# Fitting a nanobody to the surface of EthD

A protein surface that mixes charged and nonpolar side chains poses a chemical problem. Covering its nonpolar parts releases water favorably, but covering a charge is costly unless the binder supplies a polar partner. Here a nanobody (VHH) faces that problem on EthD, an ethyl tert-butyl ether degradation protein from Gammaproteobacteria.

Target sequence, possibly one domain of the protein: MVYARTAFFQGTLTAPERQEFQDYMRAEVVPILQTFPGMQTLQLNFPEVIDPAGPQDLLLMMQHTYADQAAMDAALASERRTLSMHATNKILDKLAILVYHVNFQREALEPSLAK

Starting nanobody: QVQLVESGGGSVQAGGSLRLSCAASGVTGSIFGMGWFRQAPGKQREFVAAILGPRGNTYYADSVKGRFTITRDNAKNTMYLQMDSLKPEDTAVYYCNALIQLGPNRYEDYWGQGTQVTVSS

The two are predicted to dock like this:
């Protein structure tokens, strides 16, 4: 079963600050994340429209996936995770952004081709 | 075979300075980044400083910000850690780490043997 580690970034930013955050994540953090052992996919999801009941301060949902729990646990125990945390914290501290993580068991269900 | 050789450790009184060096040899890929970690007796290894990524940005643990400076000489594959205003709490074995890209999706960590830094009050 595929496992996904997901980071939710929250904060109230001006338009220039939001651009600064997005540019930093793409340029500085993503390259470090791409070095993680066993990572299958890495996705950055920038909110465009948030329904009124949703978290209006959501800035980014970042997700990376692994073939199983053991692969995910190994990646998260690596020094590369520590390095990515320090790189990410630099922008979070500068812009007063909060982050939390959720580890998911992911079920990817395809549309039925025959019924 | 990749080898990392640390040098510059030693003993110094509080308020003093030391400069650590880490030379990488046998590198067949590209160095994505280099850094320093330290481990005091009875404690977990902790991050100190690193130079990472395509632009070579620097990162520091909060406990060393403003006192330590990491630099890199790309021509020599050598990283330096200038440690100023040293405190007894900085006493540890300091380990050099290099993250080397060996292929498009293949990265490996390499570690030095460690060098002792002792700061006496």
């Amino acid at each position: 079963m595929v496992y996904a580690r997901t980071a939710f970034f929250q904060g109230t930013l001006t338009a220039p600050e939001r651009q600064e955050f997005q540019d930093y994540m793409r340029a500085e953090v993503v390259p470090i994340l791409q070095t993680f052992p066993g990572m299958q996919t890495l996705q950055l999801n920038f909110p465009e429209v948030i329904d009124p009941a949703g978290p209006q301060d959501l800035l980014l949902m970042m997700q990376h996936t692994y073939a199983d729990q053991a692969a995910m646990d190994a990646a998260l125990a690596s020094e590369r995770r520590t390095l990515s945390m320090h790189a990410t914290n630099k922008i979070l501290d500068k812009l007063a952004i909060l982050v939390y993580h959720v580890n998911f068991q992911r079920e990817a269900l395809e549309p039925s081709l025959a019924k | 075979q990749v080898q990392l050789v640390e040098s510059g450790g030693g003993s110094v009184q509080a308020g003093g300075s030391l400069r650590l060096s880490c030379a990488a040899s046998g590198v067949t890929g590209s160095i994505f980044g280099m850094g320093w970690f330290r481990q005091a007796p009875g404690k977990q290894r902790e991050f100190v400083a690193a130079i990472l990524g395509p632009r070579g940005n620097t990162y520091y643990a909060d406990s060393v910000k403003g006192r330590f400076t990491i630099t890199r000489d790309n021509a020599k594959n050598t990283m330096y850690l200038q440690m100023d205003s040293l405190k007894p709490e900085d006493t540890a074995v300091y380990y050099c780490n290099a993250l080397i890209q060996l292929g498009p999706n293949r990265y490996e960590d390499y570690w030095g043997q460690g060098t002792q830094v002792t700061v006496s009050s």

Every structure and binding effect described here is computed, not measured. Residues are numbered sequentially along each chain, rather than by an antibody convention. All substitutions are in the nanobody, and each round is made on and compared with the template, the best design so far. The first template has no reliable modelled position on EthD.

## Round 1: E108R + D109G

The binder's Glu108 and Asp109, in CDR3, have no known partners, and this pair of substitutions removes both negative charges. The predicted interaction with the target suffers. The variant also lacks a reliable position, so no contact explains the loss.

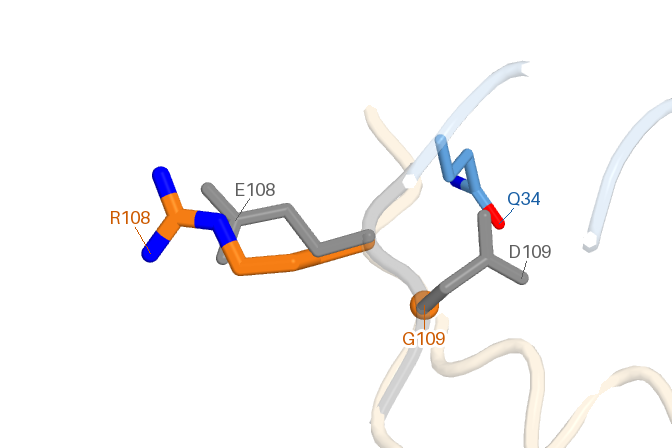
E108R + D109G near the target's Gln34, with the old binder laid onto the new pose, old side chains gray, new ones orange and target residues blue. Only one of the repeated predictions is pictured each time, with dashes for its possible hydrogen bonds; a bond that most other predictions lack is treated as absent in the text.

## Round 2: N57G + Y59R + Y107W

The binder's Asn57 and Tyr59 lie in CDR2 and Tyr107 in CDR3, all without assignable contacts. If we introduce glycine, arginine and tryptophan respectively, what we see is looser predicted binding. Docking remains uncertain, and the three effects cannot be separated.

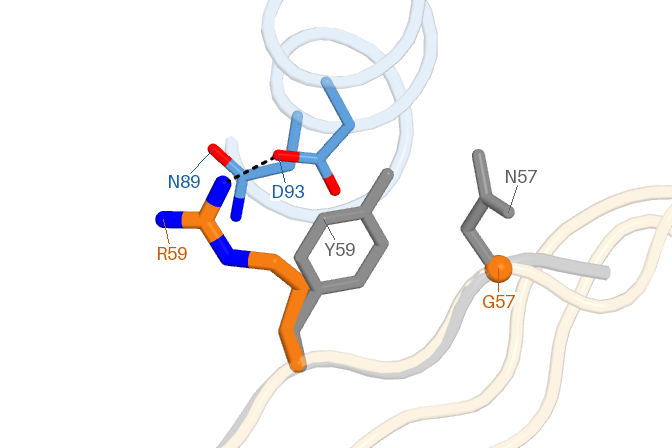
N57G + Y59R near the target's Asn89 and Asp93, with the old binder laid onto the new pose.

## Round 3: F32I + P54L + Y59N

The binder's Phe32 in CDR1 and Tyr59 in CDR2 lose their aromatic rings, while Pro54 gives way to the more flexible leucine. None has an established partner. The likely effect is that binding gets weaker, with no dependable structure to show why.

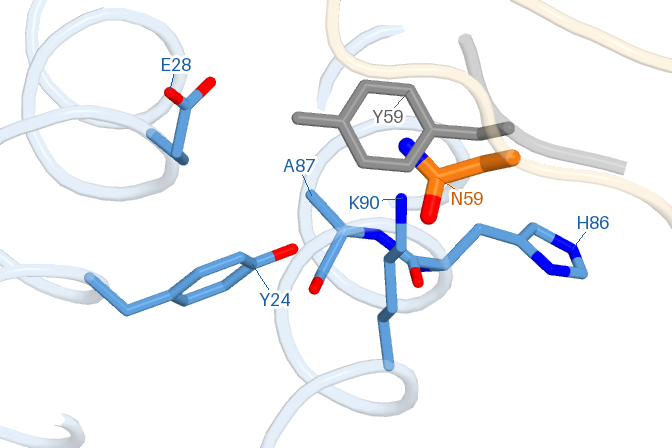
Y59N with the target's Tyr24, Glu28, His86, Ala87 and Lys90.

## Round 4: Y59H

The binder's Tyr59 now changes alone, to a smaller, more polar ring. Y59H appears to impair predicted binding. Neither ring can be placed against the target with confidence, so the cause is unknown.

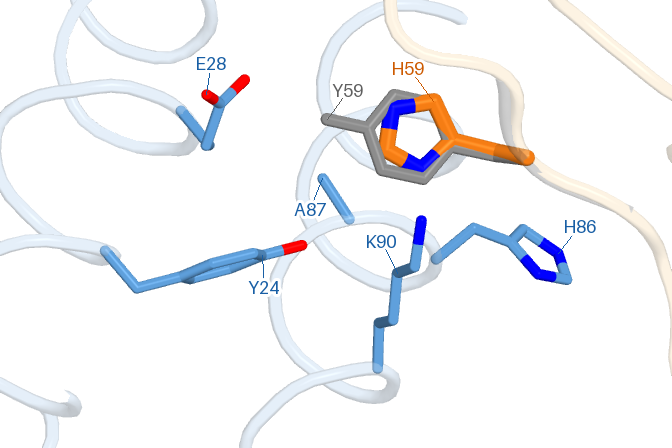
Y59H with the target's Tyr24, Glu28, His86, Ala87 and Lys90.

## Round 5: L99Y

The binder's Leu99, in CDR3 and without known contacts, becomes a bulkier tyrosine. The modelled interaction suffers. With the complex still undefined, we cannot tell whether bulk or the added hydroxyl matters.

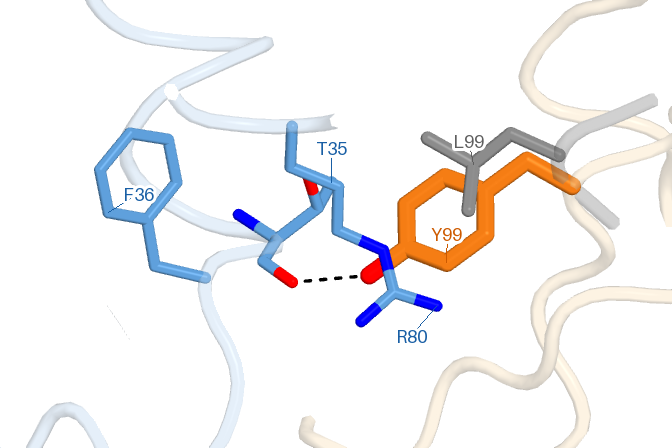
L99Y with the target's Thr35, Phe36 and Arg80.

## Round 6: F32R + T58E + L99R

Three uncharged binder residues, one in each CDR and none with an assigned partner, become charged. With these substitutions, we expect looser binding. Charges are costly to bury, but no trustworthy pose shows whether that applies here.

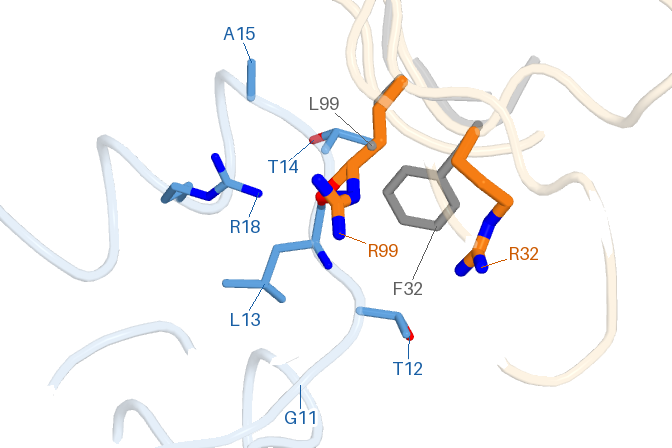
F32R + L99R near the target's Thr12, Leu13, Thr14 and Arg18, with the old binder laid onto the new pose.

## Round 7: A50S

The binder's Ala50, in CDR2 and without known contacts, gains a hydroxyl group. The likely effect of A50S is weaker binding. The model again settles on no clear arrangement, leaving this unexplained.

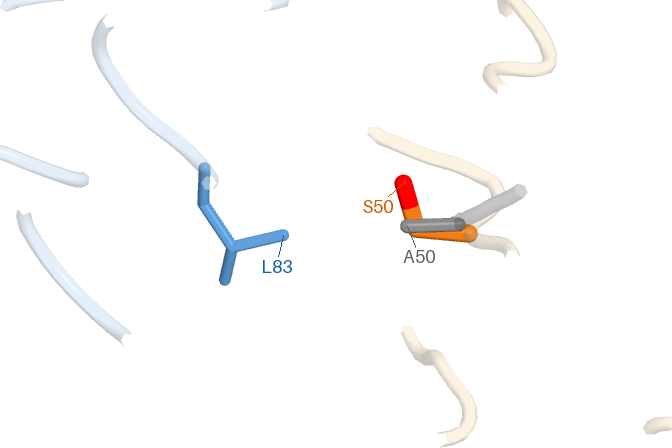
A50S with the target's Leu83.

## Round 8: Y107K

The binder's Tyr107, its partners still unknown, trades a ring for a flexible, positive chain. Y107K appears to impair computed binding. No reliable contacts emerge to account for it.

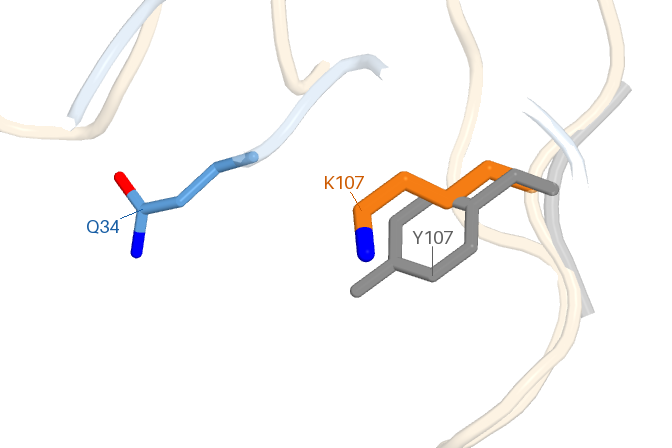
Y107K near the target's Gln34, with the old binder laid onto the new pose.

## Round 9: R106E + D109V

In the binder's CDR3, Arg106 reverses its charge and Asp109 becomes nonpolar. Neither has an identified partner. The predicted interaction suffers, and the nanobody's placement stays too uncertain to suggest a reason.

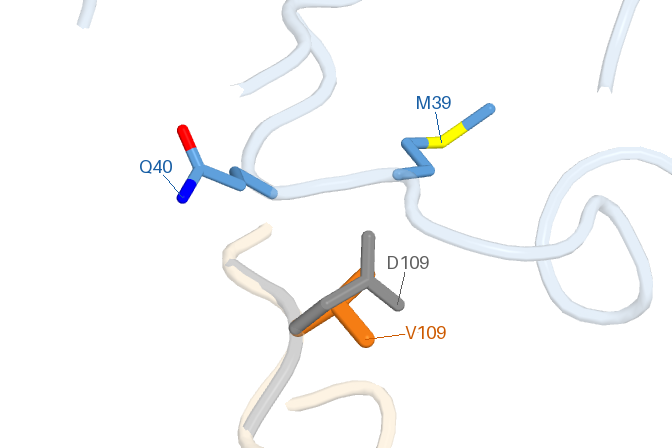
D109V near the target's Met39 and Gln40, with the old binder laid onto the new pose.

## Round 10: F32M + Y59F

The binder's Phe32 becomes a flexible methionine and Tyr59 loses its hydroxyl, both still without defined contacts. If we make these conservative substitutions, the prediction is looser binding. No credible pose explains it, and the starting design remains the template.

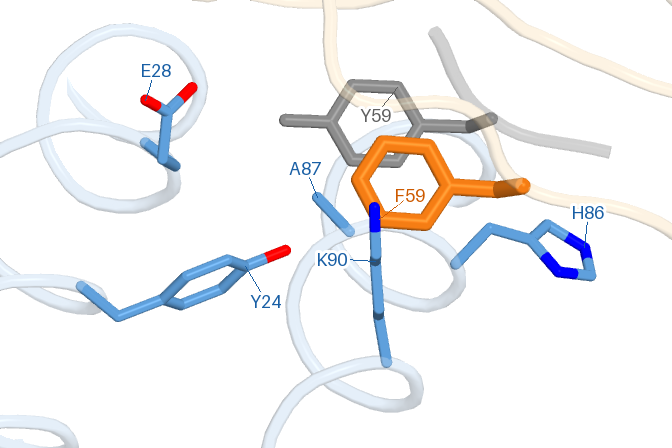
Y59F with the target's Tyr24, Glu28, His86, Ala87 and Lys90.

## Round 11: R55I

The binder's Arg55, in CDR2 and without an assigned partner, becomes a branched, nonpolar isoleucine. The likely effect is that binding gets stronger, and this variant becomes the template.

The nanobody now has a well-defined position against the target's helices. Ile55 rests on the target's Glu28 and hydrogen bonds to it through its own backbone. Arginine might seem the natural partner for glutamate, but a shorter, less mobile side chain may let the loop settle close enough for that backbone bond.

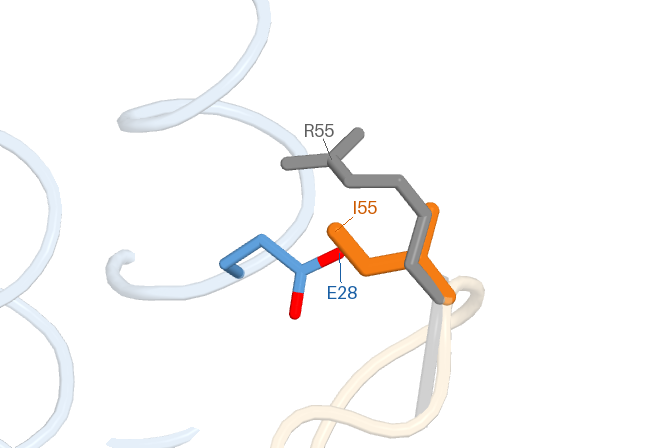
R55I beside the target's Glu28, with the old binder laid onto the new pose.

## Round 12: G29F + D109S

The binder's Gly29, in CDR1, makes no lasting contact, while Asp109 lies against the target's Arg80. G29F + D109S appears to improve predicted binding, and both are carried forward.

Phe29 also stays clear of the target, but Ser109 hydrogen bonds to the target's Glu79. A neutral hydroxyl plausibly suits that acidic neighbor better than another carboxylate, although the two substitutions are not tested separately.

Elsewhere, the binder's Asn57 and Thr58 backbone gain hydrogen bonds to the target's Glu28 and Lys90 respectively, and its Leu99 meets Arg80. Its Phe32, Phe37 and Pro54 lose contact with the target's Glu28, Glu79 and Ala27, in that order.

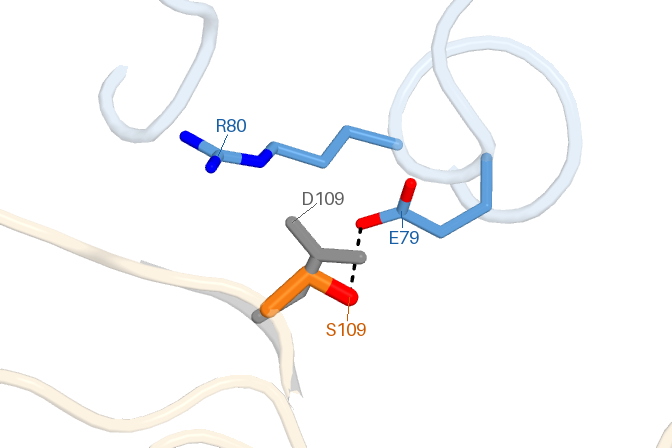
D109S beside the target's Glu79 and Arg80, with the old binder laid onto the new pose.

## Round 13: Y107M

The binder's Tyr107 leans on the target's Thr35, and its backbone hydrogen bonds to the target's Arg80. With methionine in its place, the predicted interaction suffers badly. The defined pose disappears and the template stands. In this particular loop, the ring may help hold the backbone in position.

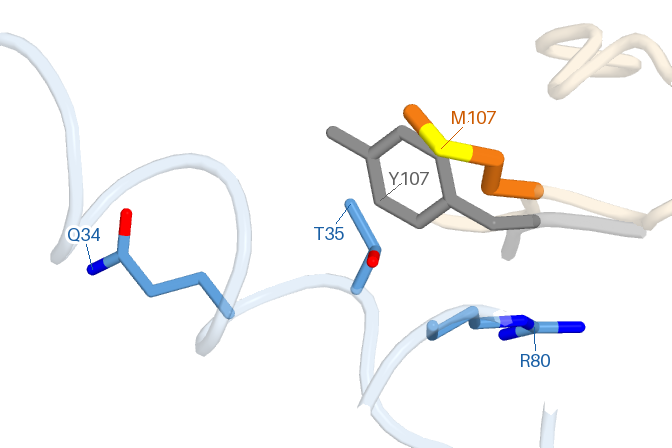
Y107M near the target's Gln34, Thr35 and Arg80, with the variant laid onto the earlier design's pose.

## Round 14: N105G

The binder's Asn105, in CDR3, has no persistent contact with the target. If we introduce N105G, what we see is tighter predicted binding, and the glycine joins the template.

Gly105 makes no contact either. However, the binder's framework residue Phe37 returns to the target's Glu79, while the Tyr107 backbone gives up its bond to Arg80. Glycine allows backbone angles that other residues resist, so the benefit may come from a relaxed loop.

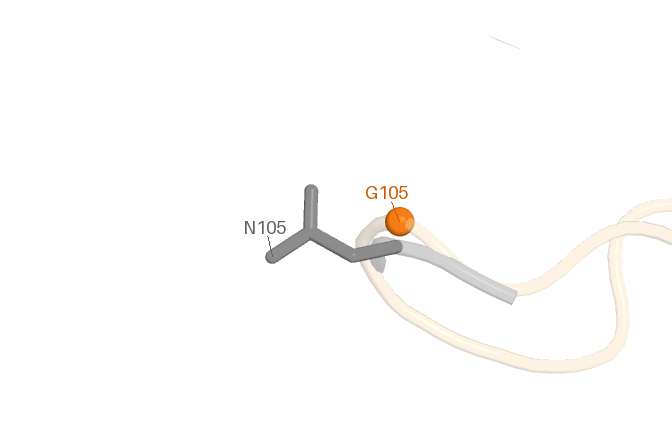
N105G, with no target residue close enough to be drawn.

## Round 15: R106E

The binder's Arg106, next along the loop, likewise has no regular partner. The likely effect of reversing its charge is that binding gets neither stronger nor weaker. Glu106 also stays off the target, suggesting a position exposed to solvent. The template keeps its arginine.

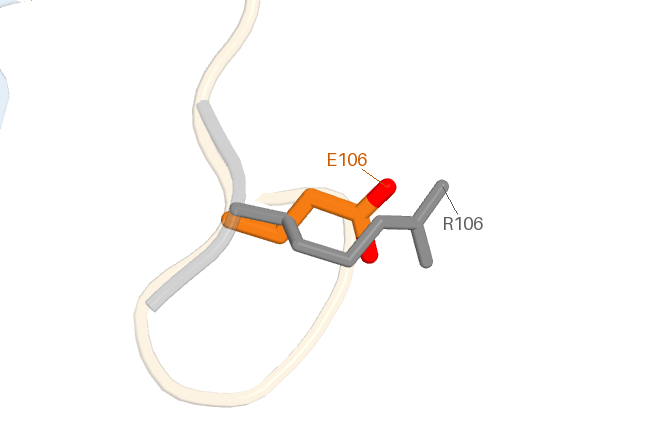
R106E, with no target residue close enough to be drawn.

## Round 16: Y59H + Y107M + E108N

The binder's Tyr59 covers the target's His86, Ala87 and Lys90. Its Tyr107 touches the target's Thr35, and its Glu108 only grazes Arg80. The combination appears to improve modelled binding, and all three enter the template.

His59 stays against His86 and Lys90 and adds a hydrogen bond to the His86 backbone. Met107 spans the target's Pro31 and Thr35, a patch suited to a pliable nonpolar chain. Asn108 makes no lasting contact.

The binder's Phe32 shifts off the target's Thr35 and back onto Glu28, which also bonds to the Ile55 backbone. The binder's Asn57 trades its Glu28 bond for contact with Lys90, and its Leu52 leaves the target's Ile32.

Y59H and Y107M each lower predicted binding when made alone on earlier templates. Their value therefore seems to depend on context, perhaps including Gly105 or Asn108, and no single substitution can take the credit.

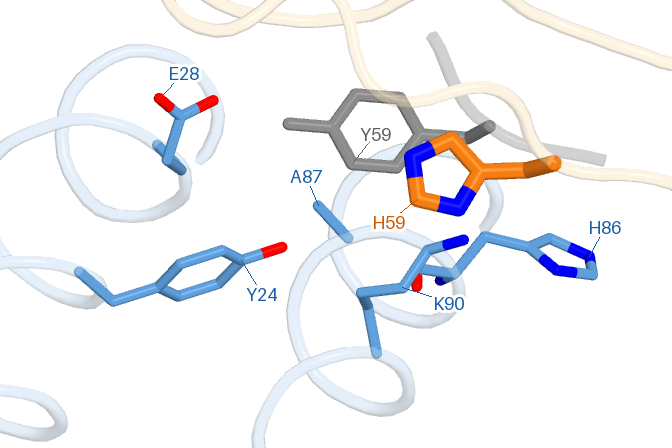
Y59H with the target's Tyr24, Glu28, His86, Ala87 and Lys90.

## Round 17: F32M

The binder's Phe32 sits against the target's Glu28, Pro31 and Ile32. With methionine there, the computed interaction suffers severely. The nanobody loses its defined position, and the template keeps phenylalanine. Since both side chains are nonpolar, this patch probably needs the ring's broad, rigid shape.

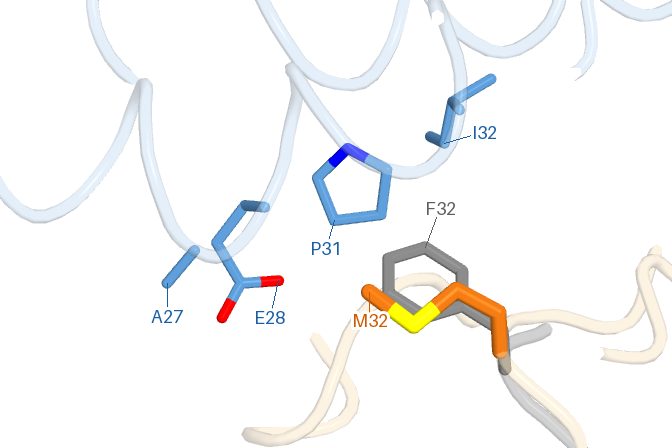
F32M with the target's Ala27, Glu28, Pro31 and Ile32.

## Round 18: F32D + N97D

The binder's Phe32 occupies that same patch, while Asn97 in CDR3 just brushes the target's Glu79 and Leu83. If we introduce aspartate at both positions, we expect much looser binding. No reliable pose survives. The ring is lost and each new charge could lie near a target glutamate, though these possible costs cannot be separated.

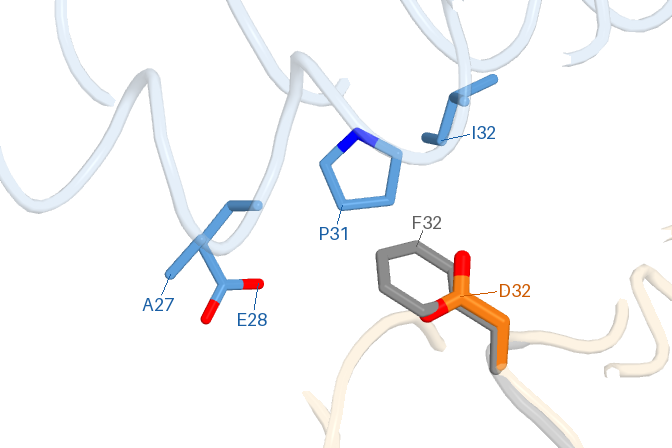
F32D near the target's Ala27, Glu28, Pro31 and Ile32, with the variant laid onto the earlier design's pose.

## The resulting design

The best design is the template from round 16, carrying G29F + R55I + Y59H + N105G + Y107M + E108N + D109S. It is predicted to bind far better than the start, with a confidently modelled interface.

Final nanobody: QVQLVESGGGSVQAGGSLRLSCAASGVTFSIFGMGWFRQAPGKQREFVAAILGPIGNTHYADSVKGRFTITRDNAKNTMYLQMDSLKPEDTAVYYCNALIQLGPGRMNSYWGQGTQVTVSS

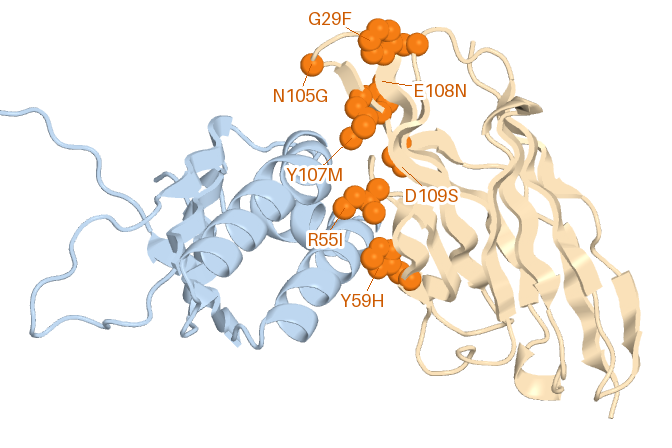
The whole final complex, with the target pale blue, the binder pale orange and side chains that differ from the start as orange spheres.

## What this target wants from a binder

The predictions favor nonpolar cover across the target's helices. The binder's Phe32 lies on Glu28, Pro31 and Ile32, with Met107 alongside on Pro31 and Thr35. The target's Leu83 gathers the binder's Phe37, Phe47, Leu52 and Leu99, and Leu99 also reaches Ile32 and Arg80. The framework thus takes part, with Phe37 and Trp111 against the target's Glu79 and Phe47 against Thr82 and His86, although these framework positions are never varied.

For the target's polar groups, the models favor neutral hydrogen bonding partners. The binder's Ile55 and Thr58 offer their backbones to Glu28 and Lys90, His59 bonds to the His86 backbone, and Ser109 bonds to Glu79. Away from the interface, glycine is favored at binder position 105, and either charge is tolerated at 106.

The predictions argue against replacing the ring at binder position 32, restoring arginine at 55 and, less certainly, placing acidic side chains near the target's glutamates. They support His59 and Met107 only in the combination and loop setting in which the two are tested together.